Student: A tryptophan sits among the strands of this site, near tyrosines and arginines. The target is a WGR domain-containing protein from Corallococcus: MSHFLANEALRSVVLYHPKPTEGWRYAVYTRKGGILDGRLLDSTPSTSFDEAQARMEQKLVELFGRPSTLRWEETSPGWWTGEALDGEA

The starting minibinder has 94 residues: DFIEKLIKFLLRIARENNFDVREFRDFLGSKNRDELLAFIARFLRDELSKLLGIDEPEFLISPKKDNKFRIILKAEDGTEYEYDVELDDIEELQ

Here is the predicted structure of the unmutated complex.
């Protein structure tokens, strides 16, 4: 989806493995309450978080049409949350 | 609020489909709000994918006014399925 969220403001992103045998999935949250669920199609169970993070941020540019700055934290084992720095609530 | 109502609605659906409520409750207690929403969104996607016969769609939920939501599923071949949904049963979850 090219620029699908261009008129939205990023709030946060969750990255995680739904199963140990799957690659990374994401949930993108907008400030007005939108939720986009998807997966990083090029990722595998062995894809590191650093690589998944880089791919996720590239995907966010595609979705929003502009770069995003996020602070990432492992909020529970294997689950990562990126909070938008200029969109933190 | 919208997110609390969505969580309650999904717990009702999980119970009606014989999902183990104790195990689900323990999972909920271990996650923050955004992690819970990620689980809920994936659960909805999985159920809608089964009904529509599509594999691994991208899934968007967009709130609208008055308990209405727009749901978009995008299949791997680029086909988009779009629905406007109303959660009239939110009052039943009170």
């Amino acid at each position: 989806m090219s620029h699908f969220l261009a008129n939205e403001a990023l709030r946060s992103v969750v990255l995680y493995h739904p199963k140990p045998t799957e690659g990374w999935r994401y949930a993108v949250y907008t400030r007005k309450g939108g939720i986009l669920d998807g997966r990083l199609l090029d990722s595998t169970p062995s894809t590191s978080f650093d690589e998944a993070q880089a791919r996720m941020e590239q995907k966010l540019v595609e979705l929003f049409g502009r770069p995003s700055t996020l602070r990432w934290e492992e909020t529970s084992p294997g689950w990562w949350t990126g909070e938008a720095l200029d969109g933190e609530a | 609020d919208f997110i609390e109502k969505l969580i309650k609605f999904l717990l009702r659906i999980a119970r009606e489909n014989n999902f183990d409520v104790r195990e689900f409750r323990d999972f909920l207690g271990s996650k923050n709000r955004d992690e819970l929403l990620a689980f809920i969104a994936r659960f909805l996607r999985d159920e809608l994918s089964k009904l529509l016969g599509i594999d691994e769609p991208e899934f968007l939920i967009s709130p609208k006014k008055d308990n209405k939501f727009r749901i978009i599923l995008k299949a791997e071949d680029g086909t988009e399925y779009e629905y406007d949904v109303e959660l009239d049963d939110i009052e039943e979850l009170q």

How do they meet?

Tutor: Every structure and binding outcome here is computed, and none is measured. Residues are the binder's unless I call them the target's. Helix 3 lies across the target's strands, near its W79, Y29 and R25, while strand 1 pairs with target I35 and D37. The starting sequence is our first working design.

Student: What does F2→E + S30→V + D34→K + E58→A do?

Tutor: The modelled interaction gets much weaker, with no reliable pose. D34 in helix 3 had a salt bridge to target R11 and a hydrogen bond to target S12. Lysine may repel that arginine, though E58's polar contacts are also removed.

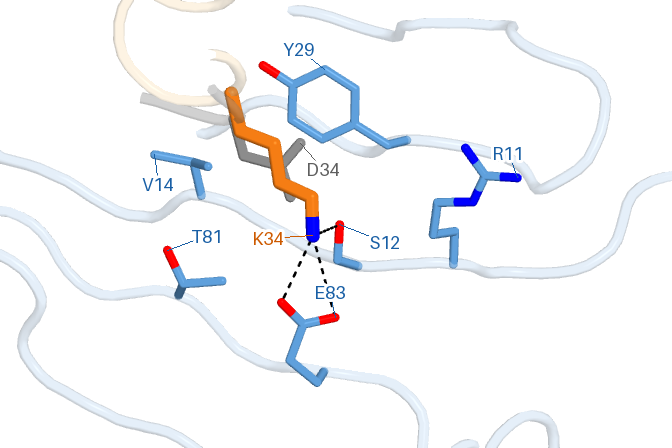
D34→K near target R11, S12 and Y29, with the old side chain gray, the new one orange and target residues blue. The close-ups each come from a single predicted structure, whose polar contacts are dashed; a bond that most other predictions lack is treated as absent in the text.

Student: And D34→R + E35→A + R42→N + K74→I?

Tutor: Again the modelled interaction is far weaker, and placement is uncertain. Position 34 turns positive, and alanine cannot make E35's hydrogen bonds to target T75 and S76. Either could matter.

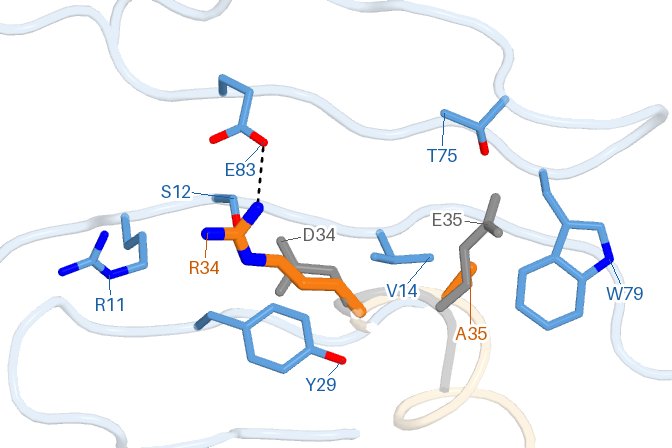
D34→R + E35→A near target R11, Y29, T75 and W79.

Student: What about E35→D + R42→E + R45→Q + S62→G?

Tutor: It greatly weakens the modelled interaction, leaving no dependable pose. Aspartate may be too short for E35's partners, and helix 3 gives up R45's salt bridge to target D37.

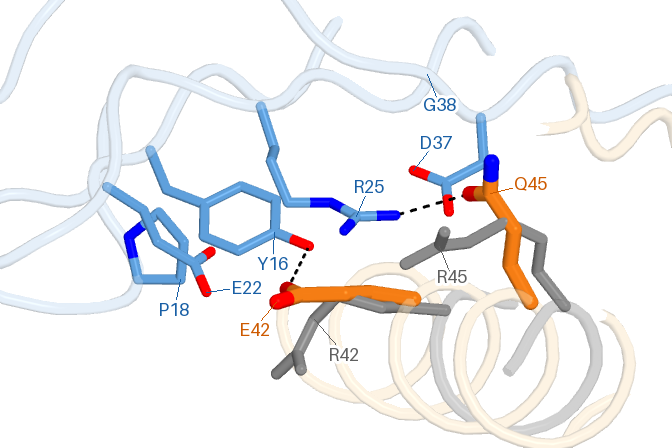
R42→E + R45→Q near target Y16, R25 and D37.

Student: Next is F27→A + R42→K + E56→Q + E58→D.

Tutor: The modelled interaction stays about the same, so the working design stands. K42 still rests against target Y16 and P18, without arginine's hydrogen bond. Loop residue 56 trades a salt bridge with target R25 for a hydrogen bond to target R39, while D46 picks up the bridge.

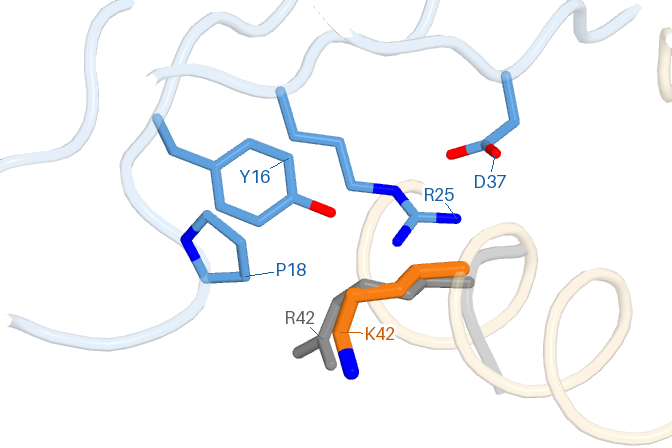
R42→K near target Y16, P18 and R25.

Student: How does R12→T + R42→N + E56→D + S62→M fare?

Tutor: The modelled interaction gets stronger, and this becomes the working design. R42 sat near the like charge of target R25; neutral asparagine hydrogen-bonds to it instead. D56 forms salt bridges with target R25 and R39. Better charge matching is plausible, although R42→N also appeared in a much weaker combination.

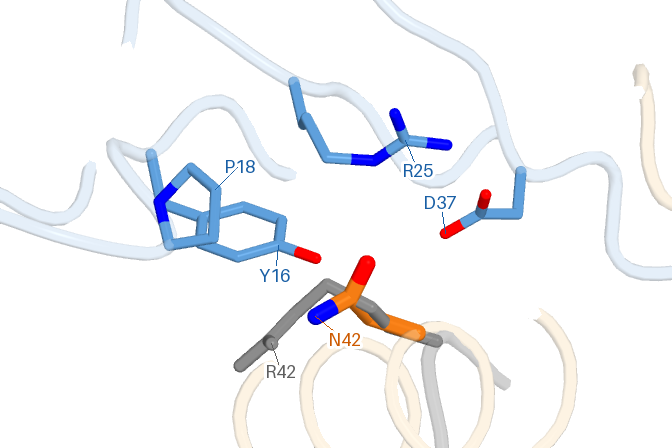
R42→N near target Y16, P18 and R25.

Student: Then A38→Y + D56→Y + F59→I + I61→V?

Tutor: A much weaker modelled interaction results, without a trustworthy pose. A38 in helix 3 fitted against target V14 and Y16, where tyrosine probably lacks room. D56's charge is gone too.

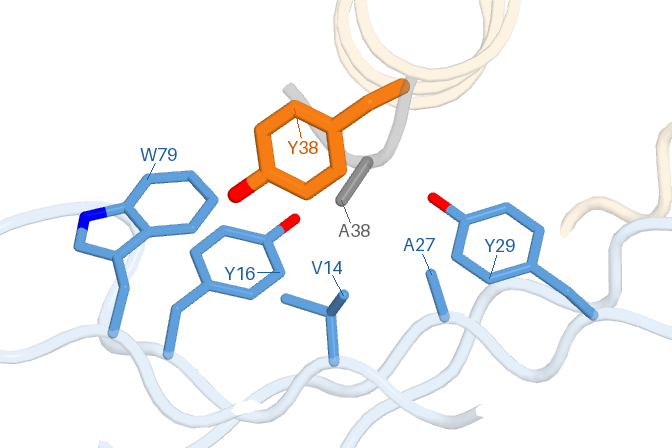
A38→Y, laid onto the earlier design's pose, near target V14, Y16 and Y29.

Student: What follows from L6→W + D34→M + E58→K + I61→T?

Tutor: The modelled interaction weakens sharply. M34 keeps its contact with target Y29 but loses the bonds to target R11 and S12, suggesting that packing cannot replace the carboxylate. T61 preserves strand pairing, and W6 finds no steady partner.

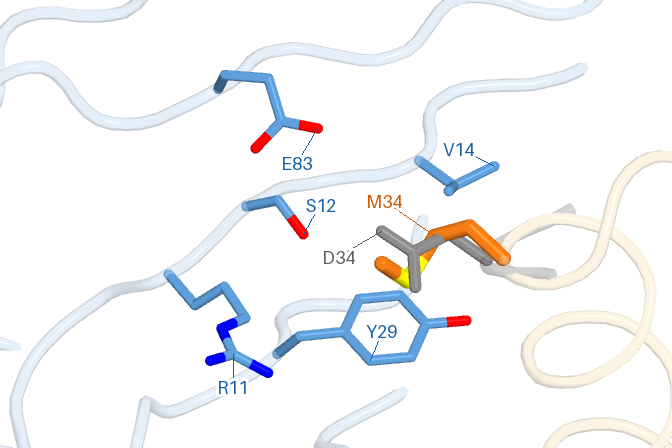
D34→M near target R11, S12 and Y29.

Student: And L37→V + F39→L + R45→N + F59→L?

Tutor: These strengthen the modelled interaction and join the working design. N45 hydrogen-bonds to target D37, giving up a salt bridge but removing another positive charge near target R25. L39 settles against target W79, which phenylalanine only grazed. V37 keeps its packing and L59 its backbone pairing. No edit can be credited alone.

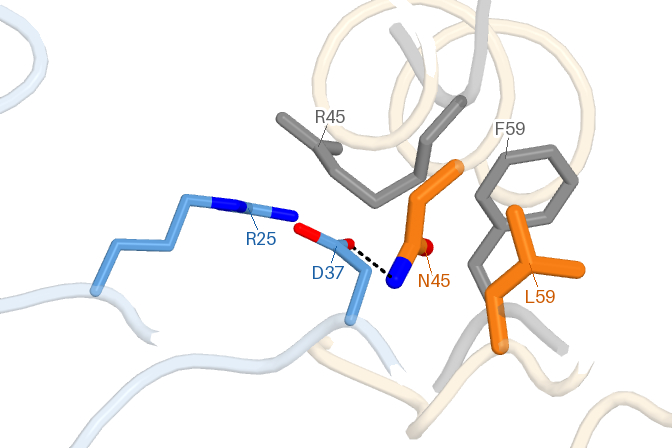
F59→L + R45→N near target R25 and D37.

Student: What about A38→G + N42→S + L59→P + E76→Q?

Tutor: The modelled interaction becomes far weaker. G38 loses contact with target Y16, and D56's salt bridge to target R39 disappears. P59 still pairs with target D37, but proline in a strand and glycine in a helix may destabilize both.

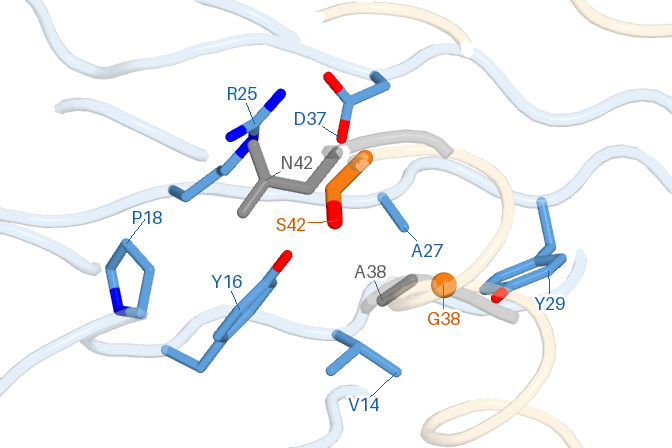
A38→G + N42→S near target Y16, R25 and Y29.

Student: Now E58→F + L59→A + I61→V + E76→V.

Tutor: That gives a weaker modelled interaction. In strand 1, F58 lies against target F4 and L36 but cannot bond to target Y26 and K59 as glutamate did. Backbone pairing survives, and the contacts leave the cause unclear.

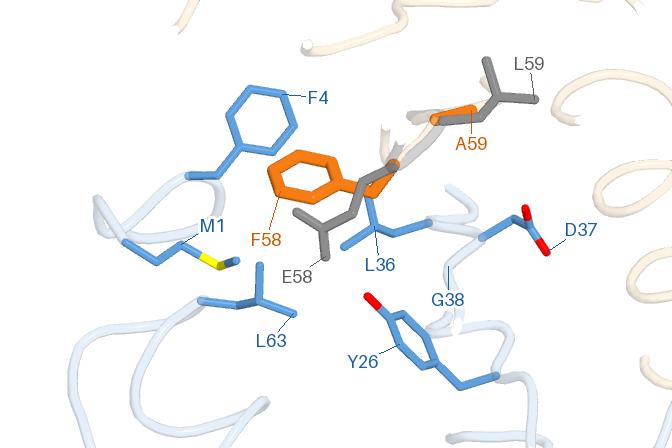
E58→F + L59→A near target F4, Y26, L36 and D37.

Student: What happens with E35→M + V37→L + L59→Y + I61→Y?

Tutor: The modelled interaction is much weaker. Both tyrosines reach target F4 and L36, and pairing with target D37 and I35 passes to L60 and M62, so the strand apparently slips by one residue. M35 also loses the hydrogen bond to target T75.

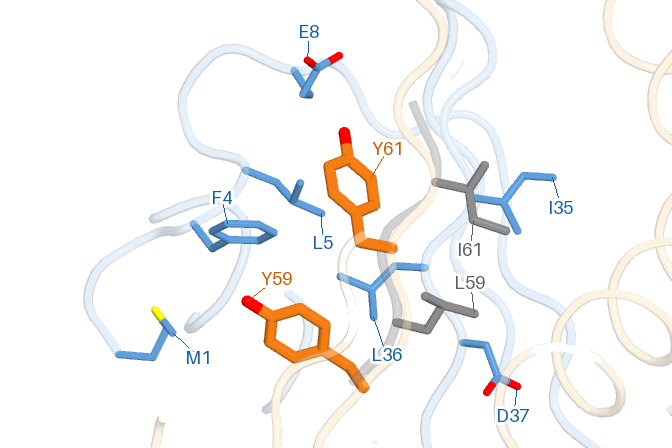
I61→Y + L59→Y near target F4, L5, I35 and L36.

Student: And F2→A + S30→V + I40→L + E58→S?

Tutor: The modelled interaction grows stronger, making this the working design. The new side chains hardly touch the target, and S58 gives up glutamate's bonds. However, I3 and L6 in helix 1 now lean on target Y29, with L6 also meeting target I35. The gain may come indirectly, from that helix settling closer.

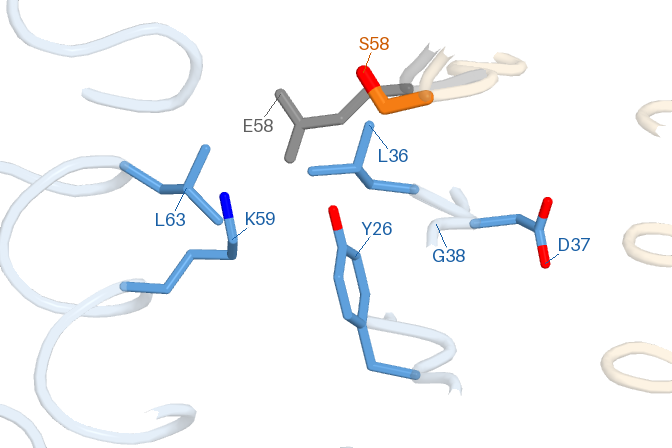
E58→S near target Y26, L36, D37 and G38.

Student: How about D34→A + E35→Y + L39→F + L59→W?

Tutor: Here the modelled interaction gets far weaker. Y35 keeps glutamate's contacts and adds a hydrogen bond to target T81. But A34 cannot bond to target R11 or S12, and loop residue K31 leaves target S76 and W79. Those losses may outweigh the addition.

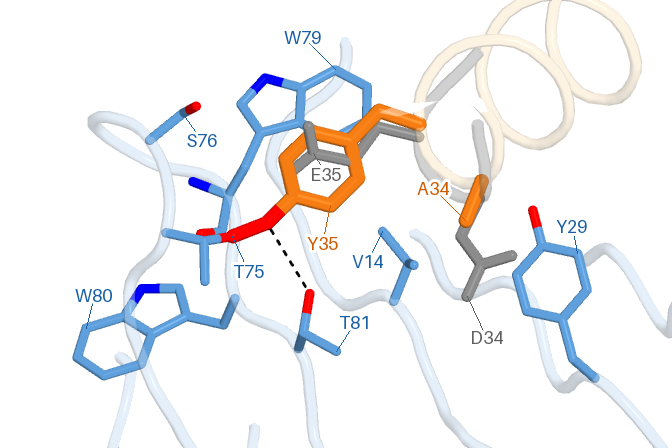
E35→Y + D34→A near target Y29, T75, W79 and T81.

Student: Next, L6→Q + V37→F + N42→E + D46→W?

Tutor: The modelled interaction weakens, even though E42 forms a salt bridge with target R25. Polar Q6 loses leucine's contacts with target Y29 and I35, and I3 and K31 also disengage. Bulky F37 still touches target Y29 and might crowd helix 1 away.

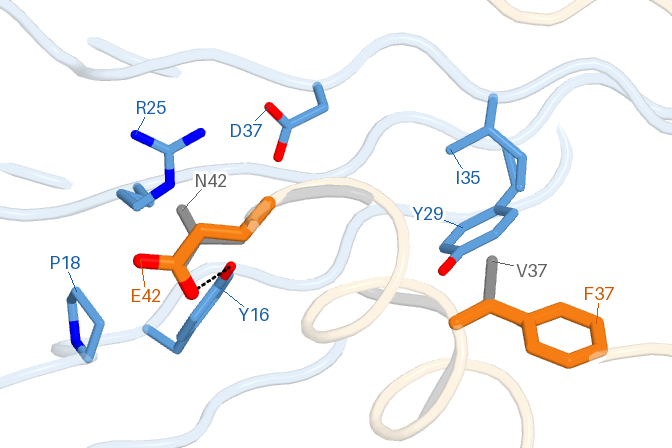
N42→E + V37→F near target Y16, R25 and Y29.

Student: What of K31→L + E35→T + V37→F + P63→N?

Tutor: The modelled interaction is weaker here too. L31 leaves target S76 and W79, the shorter T35 misses target V14 and T75, and N63 loses proline's contact with target G33. With F37 present, I3 and L6 again part from target Y29, which fits crowding without proving it.

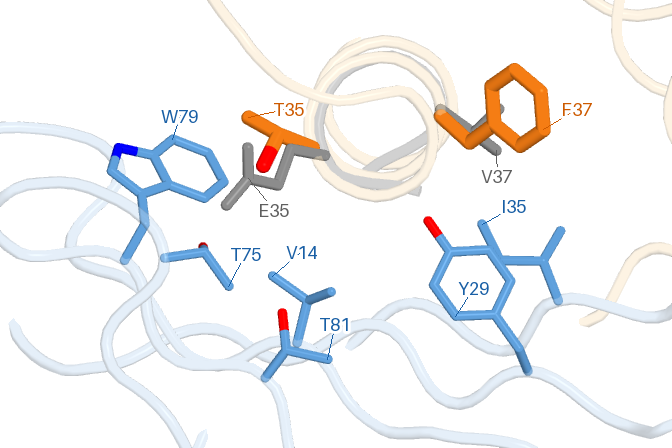
E35→T + V37→F near target V14, Y29, T75 and W79.

Student: And L6→T + E35→R + N42→D + L60→P?

Tutor: The modelled interaction gets much weaker, and no convincing pose emerges. L60 covered target F4, L5 and L36; proline probably disrupts that packing and bends strand 1. Reversing E35's charge and making position 6 polar may contribute.

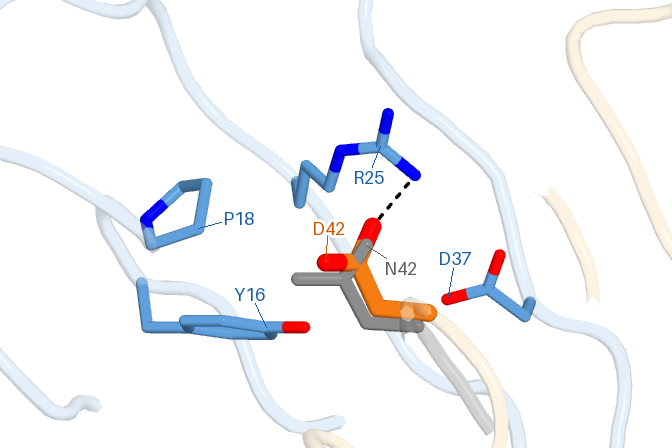
N42→D near target Y16, P18 and R25.

Student: Which design comes out best overall?

Tutor: The working design completed by F2→A + S30→V + I40→L + E58→S. Its modelled interaction is far stronger than the start's, with a confidently predicted interface: DAIEKLIKFLLTIARENNFDVREFRDFLGVKNRDELVALLANFLNDELSKLLGIDDPSLLIMPKKDNKFRIILKAEDGTEYEYDVELDDIEELQ

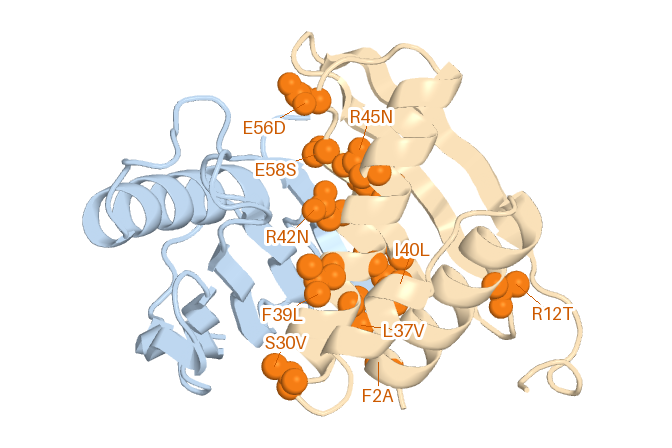
The final complex, with the target pale blue, the binder pale orange and side chains that differ from the start as orange spheres.

Student: So what does this target want from a binder?

Tutor: Edits came in groups, so each preference is an inference. On helix 3, the predictions favor aspartate at 34 for target R11 and S12, and glutamate at 35 for target T75 and W79. Every replacement of either came in a design with a weaker modelled interaction. They also favor a small alanine at 38 against target Y16, and neutral asparagines at 42 and 45 for target R25 and D37.

Modest hydrophobic side chains suit the aromatic residues: I3, L6 and V37 around target Y29, and L39 on target W79. In the loops, K31 reaches target S76 and W79, and D56 complements target R39. Strand 1 should pair with target D37 and I35 through L59 and I61, with L60 covering target F4, L5 and L36.

The predictions argue against positive charge facing the target's arginines, aromatic bulk at 37, 38 or 61, glycine at 38, polar residues at 6, and proline at 59 or 60.